# Design review: a minibinder against a Streptomycetaceae STAS domain-containing protein

Target sequence: MNTTEPLTITVQHSAPGRVVLTLSGPCDFETVDDLRRAADGALARVPAPQCLTLDFTAVDACDSSGLSAMIWIKRCTDTDGVQLHLVGLNQHQRQVMVITGLDGYLADALTGPCQDHGEETAAATAT

Starting binder sequence: SSSSGIKEIIKIFRLIKDFLEIIKDDIIRAAKDKDDDEELEQLLKIYNKAMKSYEEYEKILNNN

In silico complex, binder last:
Amino acid sequence: MNTTEPLTITVQHSAPGRVVLTLSGPCDFETVDDLRRAADGALARVPAPQCLTLDFTAVDACDSSGLSAMIWIKRCTDTDGVQLHLVGLNQHQRQVMVITGLDGYLADALTGPCQDHGEETAAATAT
Amino acid sequence: SSSSGIKEIIKIFRLIKDFLEIIKDDIIRAAKDKDDDEELEQLLKIYNKAMKSYEEYEKILNNN
């Protein structure tokens, strides 16, 4: 792959309280600062989001720096009380998550979409 | 068996190695911040799993 390809990050506000960062290109040492900056910007919104989704569908390369950025973003979202979701991970990336133990650390982020609280009273009370 | 298979194993091994250095730094930082006991425990779990994987891949490459 070309070594100068940037990481393109598209910000989408598809629903109230939800921000999606759609990623395209490499997620590596040269590009992860852009990802961190975009996530920080999403979390700094007023009002703050309740859910931040990172869409990796168009990401074909993710190295240890990319994994470190995921850990950092998870800490930021935990601090802010924001749900983190990771979608579109390919087979290799999922294997790497298991190998590194990140599947456990990011378990909530890897298990399904953000909780939809458009039915505000019913989300946790589907009793 | 194929060169593409061994190349992939080498890639994963190098990724684990670099990742372990990053996690070690995070553990040191978290250990200094006494308010992050839960984070420290989680980072130690990550480190231990990654270290076990590193040793497994190292054996594969050495005993190939």

All structures and binding outcomes described here were computed, not measured.

## p.Ala50Ser

Replacing Ala50 with serine in the binder's second helix raised predicted affinity. Alanine had rested against target Thr100, whereas serine hydrogen-bonded to its backbone, probably gaining a polar anchor for little extra bulk. Binder Lys49 also gained contact with target Ile99 and Thr100, and binder Phe19 with target Ser64. This variant became the baseline.

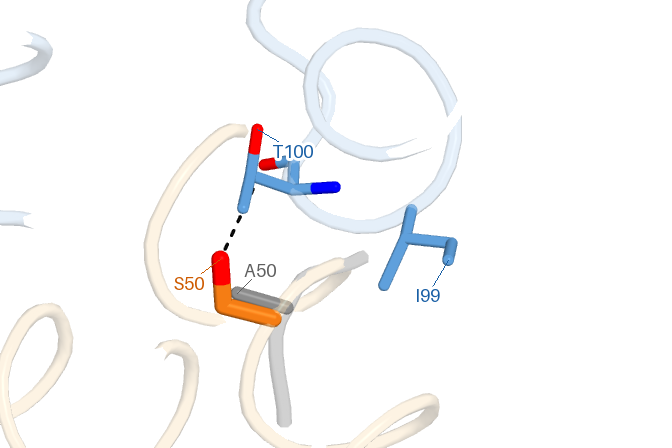
p.Ala50Ser beside target Ile99 and Thr100, with the old side chain gray, the new one orange and target residues blue. Each close-up shows one of several predicted models, with close polar atoms joined by dashes; the discussion ignores those that don't recur across predictions.

## p.Glu8Ile + p.Phe19Ile + p.Ile46Asp

With isoleucines at 8 and 19 and aspartate at 46, predicted affinity was far lower, and no reliable pose emerged. Binder Glu8 had hydrogen-bonded to target His92, while Phe19 and Ile46 both met target Leu102. Losing the bond, removing the ring or burying a charge could each have contributed.

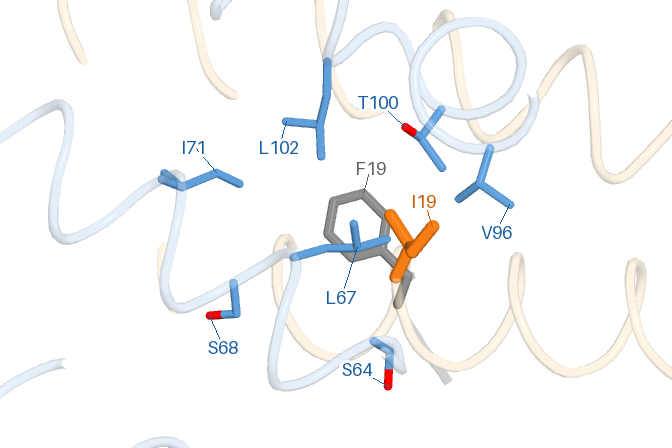
p.Phe19Ile overlaid on the baseline pose, near target Leu67, Ile71, Thr100 and Leu102.

## p.Leu15Val + p.Lys49Phe + p.Tyr57Asp

Introducing Val15, Phe49 and Asp57 lowered predicted affinity sharply and left the binder's placement uncertain. Leu15 had covered target Val96, Lys49 had lain along target Ile99 to Gly101, and Tyr57 had met target Ile99. The changes may have spoiled the fit around this largely nonpolar stretch.

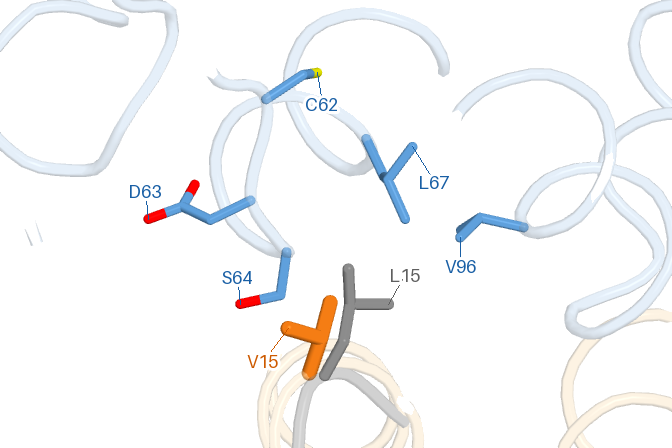
p.Leu15Val overlaid on the baseline pose, near target Asp63, Leu67 and Val96.

## p.Ile16Tyr + p.Glu39Ser + p.Lys49Tyr

Tyrosines at 16 and 49 with serine at 39 gave much lower predicted affinity and no dependable complex. Both rings replaced side chains touching target Ile99 and may have crowded it. Serine also lacked the charge behind binder Glu39's salt bridge to target Arg75.

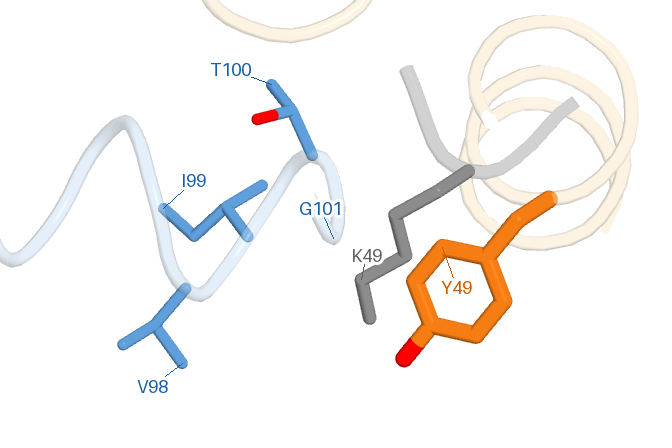
p.Lys49Tyr beside target Val98, Ile99, Thr100 and Gly101.

## p.Ile12Val

Shortening Ile12 to valine in the binder's first helix left predicted affinity about the same. Isoleucine had leaned on target His92 and Ile99, which valine only grazed, suggesting that close packing here added little. The baseline kept Ile12.

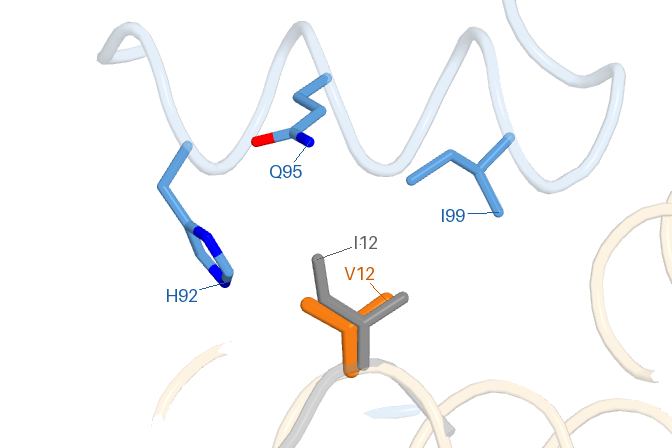
p.Ile12Val beside target His92, Gln95 and Ile99.

## p.Ser3Glu + p.Ile16Leu + p.Ile46Val

Predicted affinity was higher with Glu3, Leu16 and Val46, and all three joined Ser50 in the baseline. Position 3 made no lasting target contact in either form. Leu16 stayed on target Ile99, and Val46 on target Leu102 and Tyr105.

Binder Glu39 gained packing and a hydrogen bond with target Tyr105, although it neared the like-charged target Asp78, and binder Phe19 lost touch with target Ser64. Reshaped aliphatic side chains may have seated the helices better, but no single change could be credited.

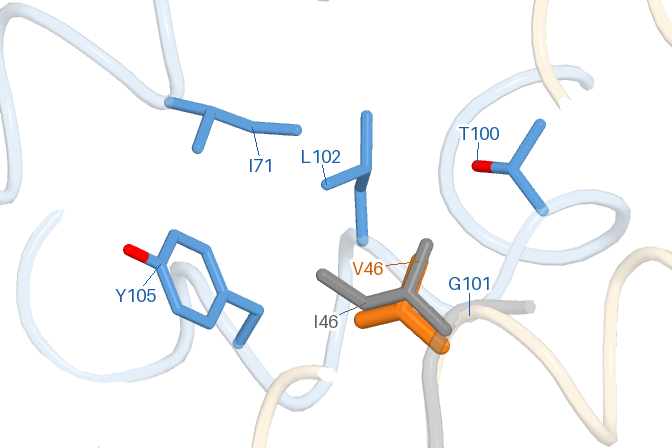
p.Ile46Val beside target Ile71, Leu102 and Tyr105.

## p.Glu8Tyr + p.Leu16Ile + p.Val46Leu

Combining Tyr8 and Leu46 with a return to Ile16 lowered predicted affinity. Tyr8 hydrogen-bonded to target Gln95 as well as His92, Ile16 still met target Ile99, and Leu46 additionally reached target Ile71 and Gly101. However, binder Glu39 lost its packing against target Tyr105, as did binder Lys49 against target Ile99 and Thr100. Those second-helix losses may have outweighed the local gains.

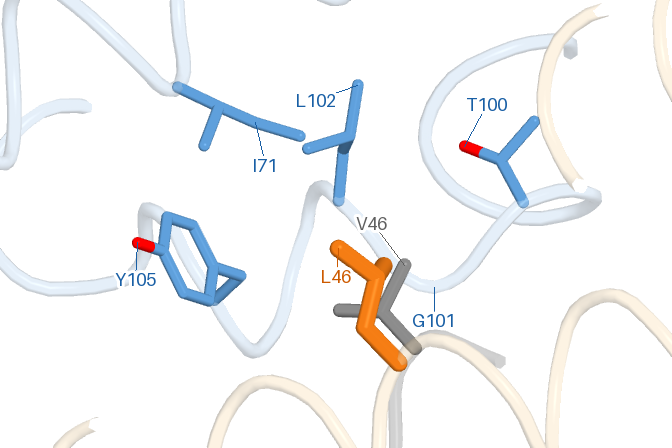
p.Val46Leu beside target Ile71, Gly101, Leu102 and Tyr105.

## p.Leu16Lys + p.Arg29Val + p.Ser53Trp

The variant carrying Lys16, Val29 and Trp53 had far lower predicted affinity and could not be placed reliably. Removing Arg29 might have eased repulsion from target Arg75. Yet Leu16 and Ser53 had both touched target Ile99, the serine also bonding to its backbone, and charge or bulk probably suited that spot poorly.

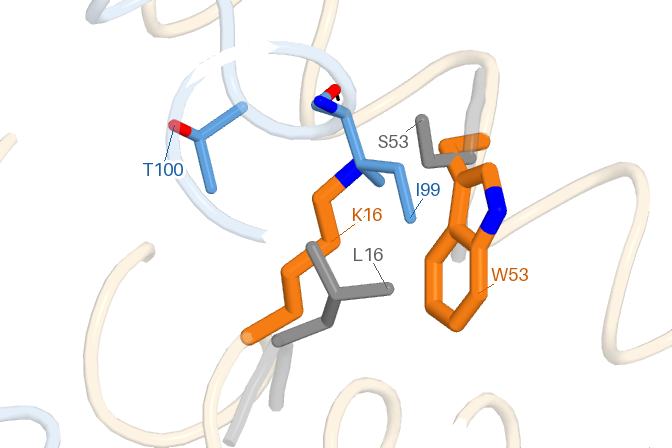
p.Leu16Lys + p.Ser53Trp beside target Ile99 and Thr100.

## p.Phe19Ser + p.Ile22Val + p.Arg29Asp

Predicted affinity fell steeply with Ser19, Val22 and Asp29 in the first helix. Phe19 had spanned target Leu67, Ile71, Thr100 and Leu102, whereas serine merely brushed target Ser64 and Leu67. Val22 preserved the contacts with target Ser64 and Ser68, and Asp29 hardly reached target Arg75 despite its complementary charge. Uncovering the hydrophobic patch seemed the likeliest cause.

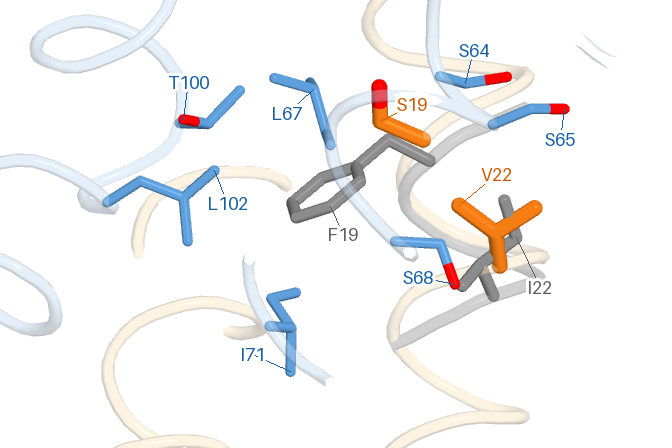
p.Phe19Ser + p.Ile22Val beside target Ser64, Leu67, Ser68, Ile71 and Leu102.

## p.Glu8Gln + p.Leu15Lys + p.Asp18Thr

Together, Gln8, Lys15 and Thr18 made predicted affinity much lower, leaving the pose unresolved. Glu8 had bonded to target His92, and Asp18 had only skimmed target Ser64. Leu15 had sat against target Asp63, Leu67 and Val96, so placing a charge on that mostly nonpolar surface was a plausible liability.

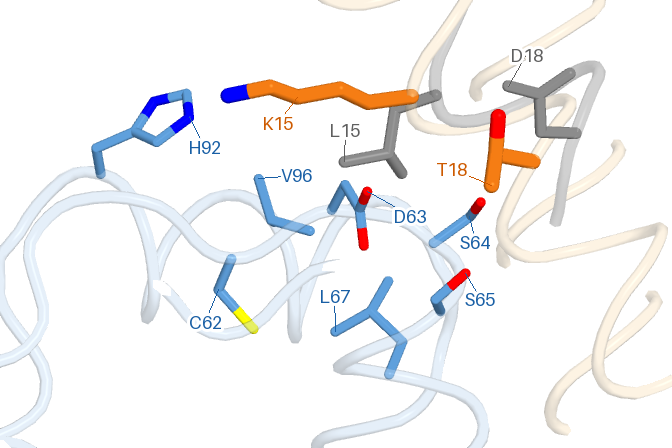
p.Leu15Lys + p.Asp18Thr overlaid on the baseline pose, near target Asp63, Ser64, Leu67 and Val96.

## p.Phe19Tyr

Exchanging Phe19 for tyrosine was enough to make predicted affinity far lower, with no trustworthy pose. The only addition was a hydroxyl, which presumably found too little room or no bonding partner among target Leu67, Ile71, Thr100 and Leu102.

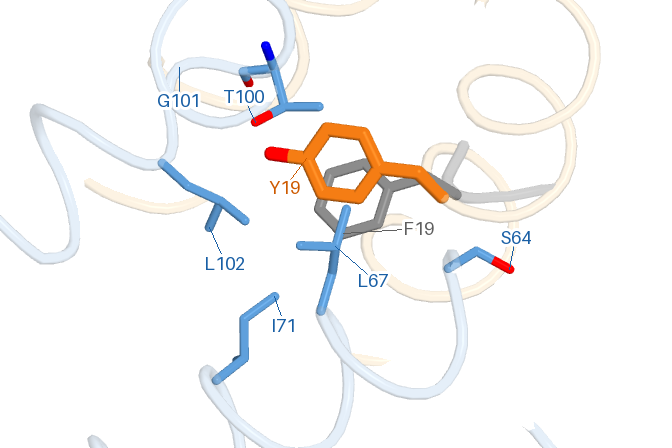
p.Phe19Tyr overlaid on the baseline pose, near target Leu67, Ile71, Thr100 and Leu102.

## p.Leu16Phe

Phenylalanine in place of Leu16 lowered predicted affinity greatly. The ring retained target Ile99 and added Thr100, but binder Glu8 lost its bond to target His92 and binder Ile12 came off target Ile99. The extra bulk may have displaced the start of the first helix.

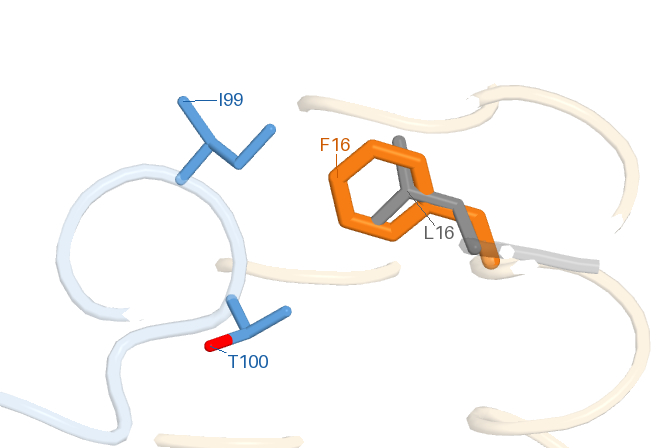
p.Leu16Phe beside target Ile99 and Thr100.

## p.Asp18Asn

With asparagine replacing Asp18, predicted affinity was essentially unchanged. Both side chains made only glancing contact with target Ser64, so the charge appeared unimportant. Asp18 stayed in the baseline.

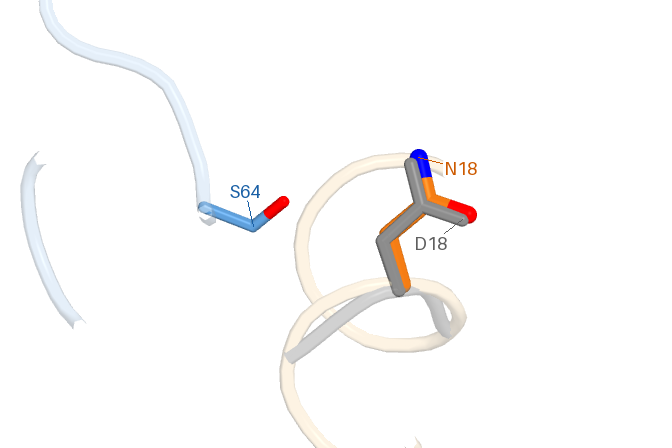
p.Asp18Asn beside target Ser64.

## p.Leu15Ala + p.Phe19Trp + p.Glu39Tyr

Ala15, Trp19 and Tyr39 together yielded far lower predicted affinity. Trp19 kept phenylalanine's partners, adding target Ser68 and a backbone hydrogen bond with target Ser64. Ala15, however, gave up leucine's close packing, and Tyr39 lay against target Ile71 and Arg75 without the bond to target Tyr105. Binder Ile22 and Leu43 also lost target Ser68 and Tyr105, respectively. The new contacts apparently failed to offset these scattered losses.

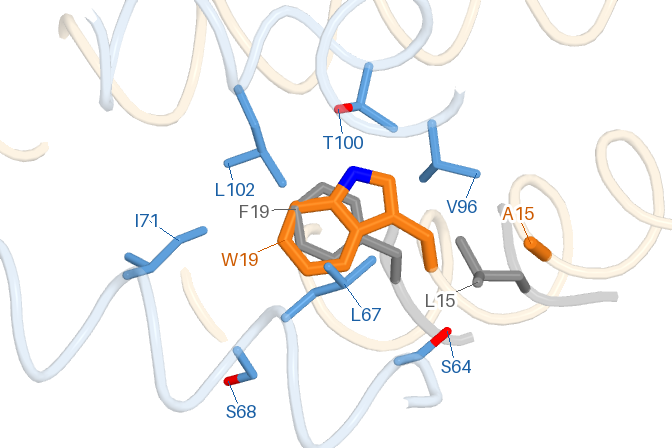
p.Leu15Ala + p.Phe19Trp beside target Ser64, Leu67, Ile71, Val96 and Leu102.

## p.Ser50Lys

Changing Ser50 to lysine sent predicted affinity far lower, and no convincing pose remained. Serine had bonded to the backbone of target Thr100. Since alanine had also fitted here, the long, charged side chain probably exceeded the available space.

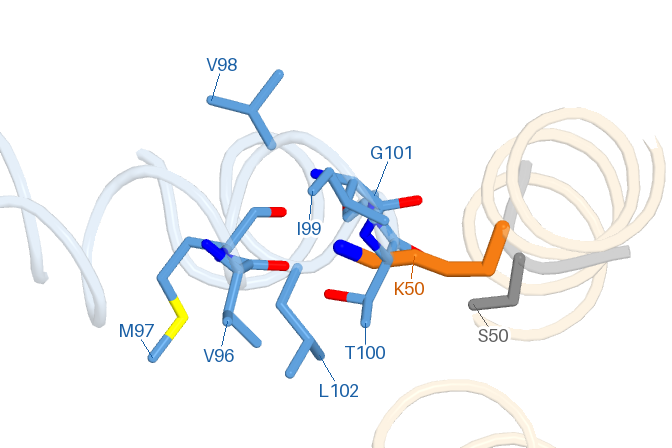
p.Ser50Lys overlaid on the baseline pose, near target Val96 through Leu102.

## p.Glu8Leu + p.Ser53Ile + p.Tyr57Leu

Predicted affinity was much lower with Leu8, Ile53 and Leu57, and the binding geometry was uncertain. These side chains could not reproduce the hydrogen bonds from Glu8 to target His92 or from Ser53 to the target Ile99 backbone. Tyr57, by then only lightly touching target Gln95 and Ile99, seemed a smaller loss.

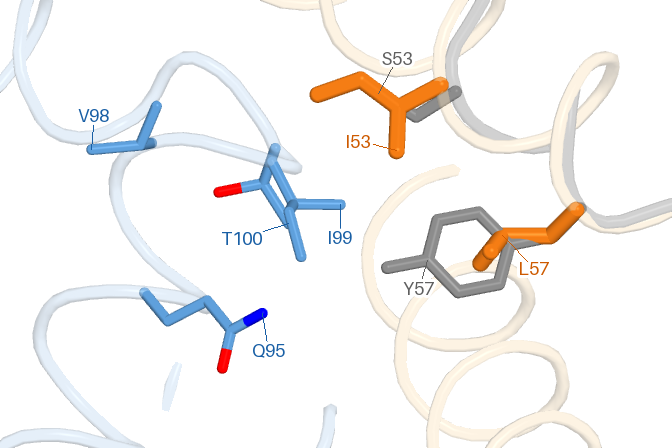
p.Ser53Ile + p.Tyr57Leu overlaid on the baseline pose, near target Gln95, Val98 and Ile99.

## p.Asp18Arg + p.Asp26Glu + p.Ser53Leu

Substituting Arg18, Glu26 and Leu53 brought a large drop in predicted affinity, without a settled pose. Asp18 had been peripheral, while Asp26 had formed a salt bridge with target Arg75. Glutamate kept that charge at greater length, but leucine removed the hydroxyl bonded to target Ile99, making position 53 a reasonable, unproven suspect.

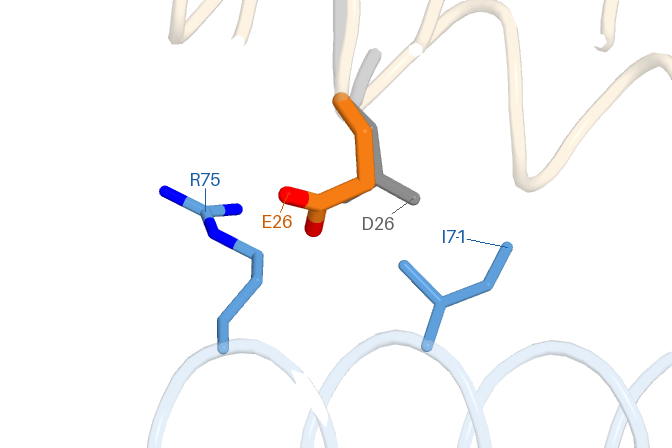
p.Asp26Glu overlaid on the baseline pose, near target Ile71 and Arg75.

## p.Leu16Arg + p.Arg29Lys + p.Leu43Ile

For Arg16 with Lys29 and Ile43, predicted affinity came out far lower, and the binder's position was unclear. Lys29 retained the positive charge that had faced target Arg75, and Ile43 reshaped a side chain that had met target Tyr105. Replacing the leucine on target Ile99 with a charged residue was perhaps most disruptive.

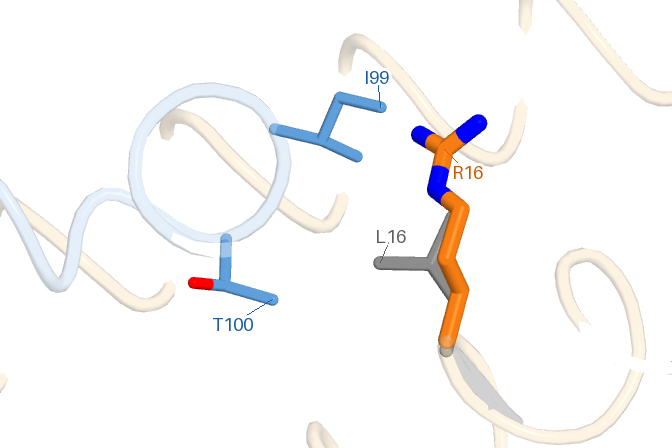
p.Leu16Arg overlaid on the baseline pose, near target Ile99 and Thr100.

## p.Leu16Phe + p.Glu39Asp + p.Ser50Thr

The combination of Phe16, Asp39 and Thr50 had much lower predicted affinity. Asp39 formed a salt bridge with target Arg75 and still bonded to target Tyr105, while Thr50 preserved the bond to the target Thr100 backbone. As with p.Leu16Phe alone, binder Glu8 and Ile12 lost target His92 and Ile99, respectively, so the ring could have accounted for the decline.

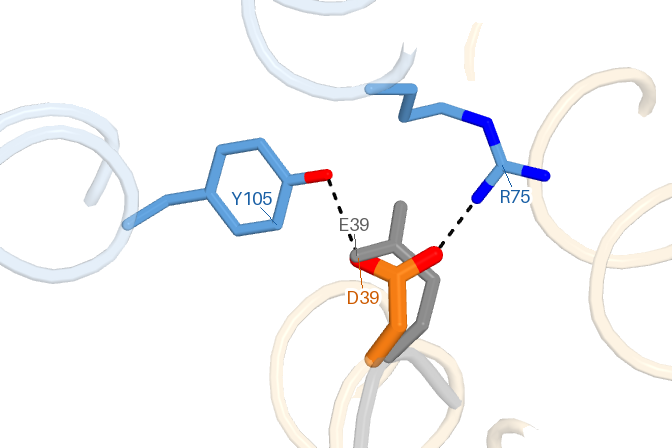
p.Glu39Asp beside target Arg75 and Tyr105.

## p.Ser3Glu + p.Ile16Leu + p.Ile46Val + p.Ala50Ser

The best design carried these four changes. Its predicted affinity was far higher than the starting binder's, and its interface was modelled with confidence.

Final binder sequence: SSESGIKEIIKIFRLLKDFLEIIKDDIIRAAKDKDDDEELEQLLKVYNKSMKSYEEYEKILNNN

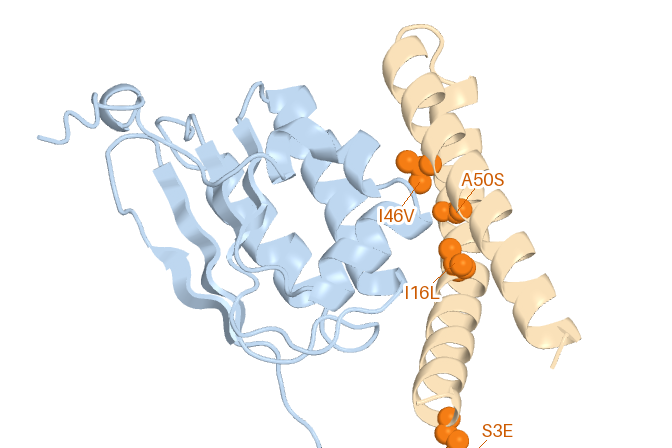
The final complex, with the target pale blue, the binder pale orange and side chains that differ from the start as orange spheres.

## What this target wants from a binder

On the first helix, the predictions favored closely sized hydrophobic residues: Phe19 on the target's Leu67, Ile71, Thr100 and Leu102 patch, Leu15 on target Leu67 and Val96, and aliphatic Leu16 on target Ile99. Polar links flanked them, from Glu8 to target His92 and Asp26 to target Arg75, though neither was tested alone.

On the second helix, they favored small hydroxyl side chains at 50 and 53, bonding to the target backbone at Thr100 and Ile99, with direct evidence only for Ser50. Compact Val46 covered target Leu102 and joined binder Glu39, Gln42 and Leu43 around target Tyr105.

The predictions disfavored Tyr19, Phe16 and Lys50 individually. Charge at 15, 16 or 46, smaller residues at 15 or 19, aromatics at 49 and bulk at 53 also fared poorly, though only in combinations. Positions 12 and 18 tolerated conservative changes. Larger side chains that added contacts while existing ones slipped away went with lower predicted affinity.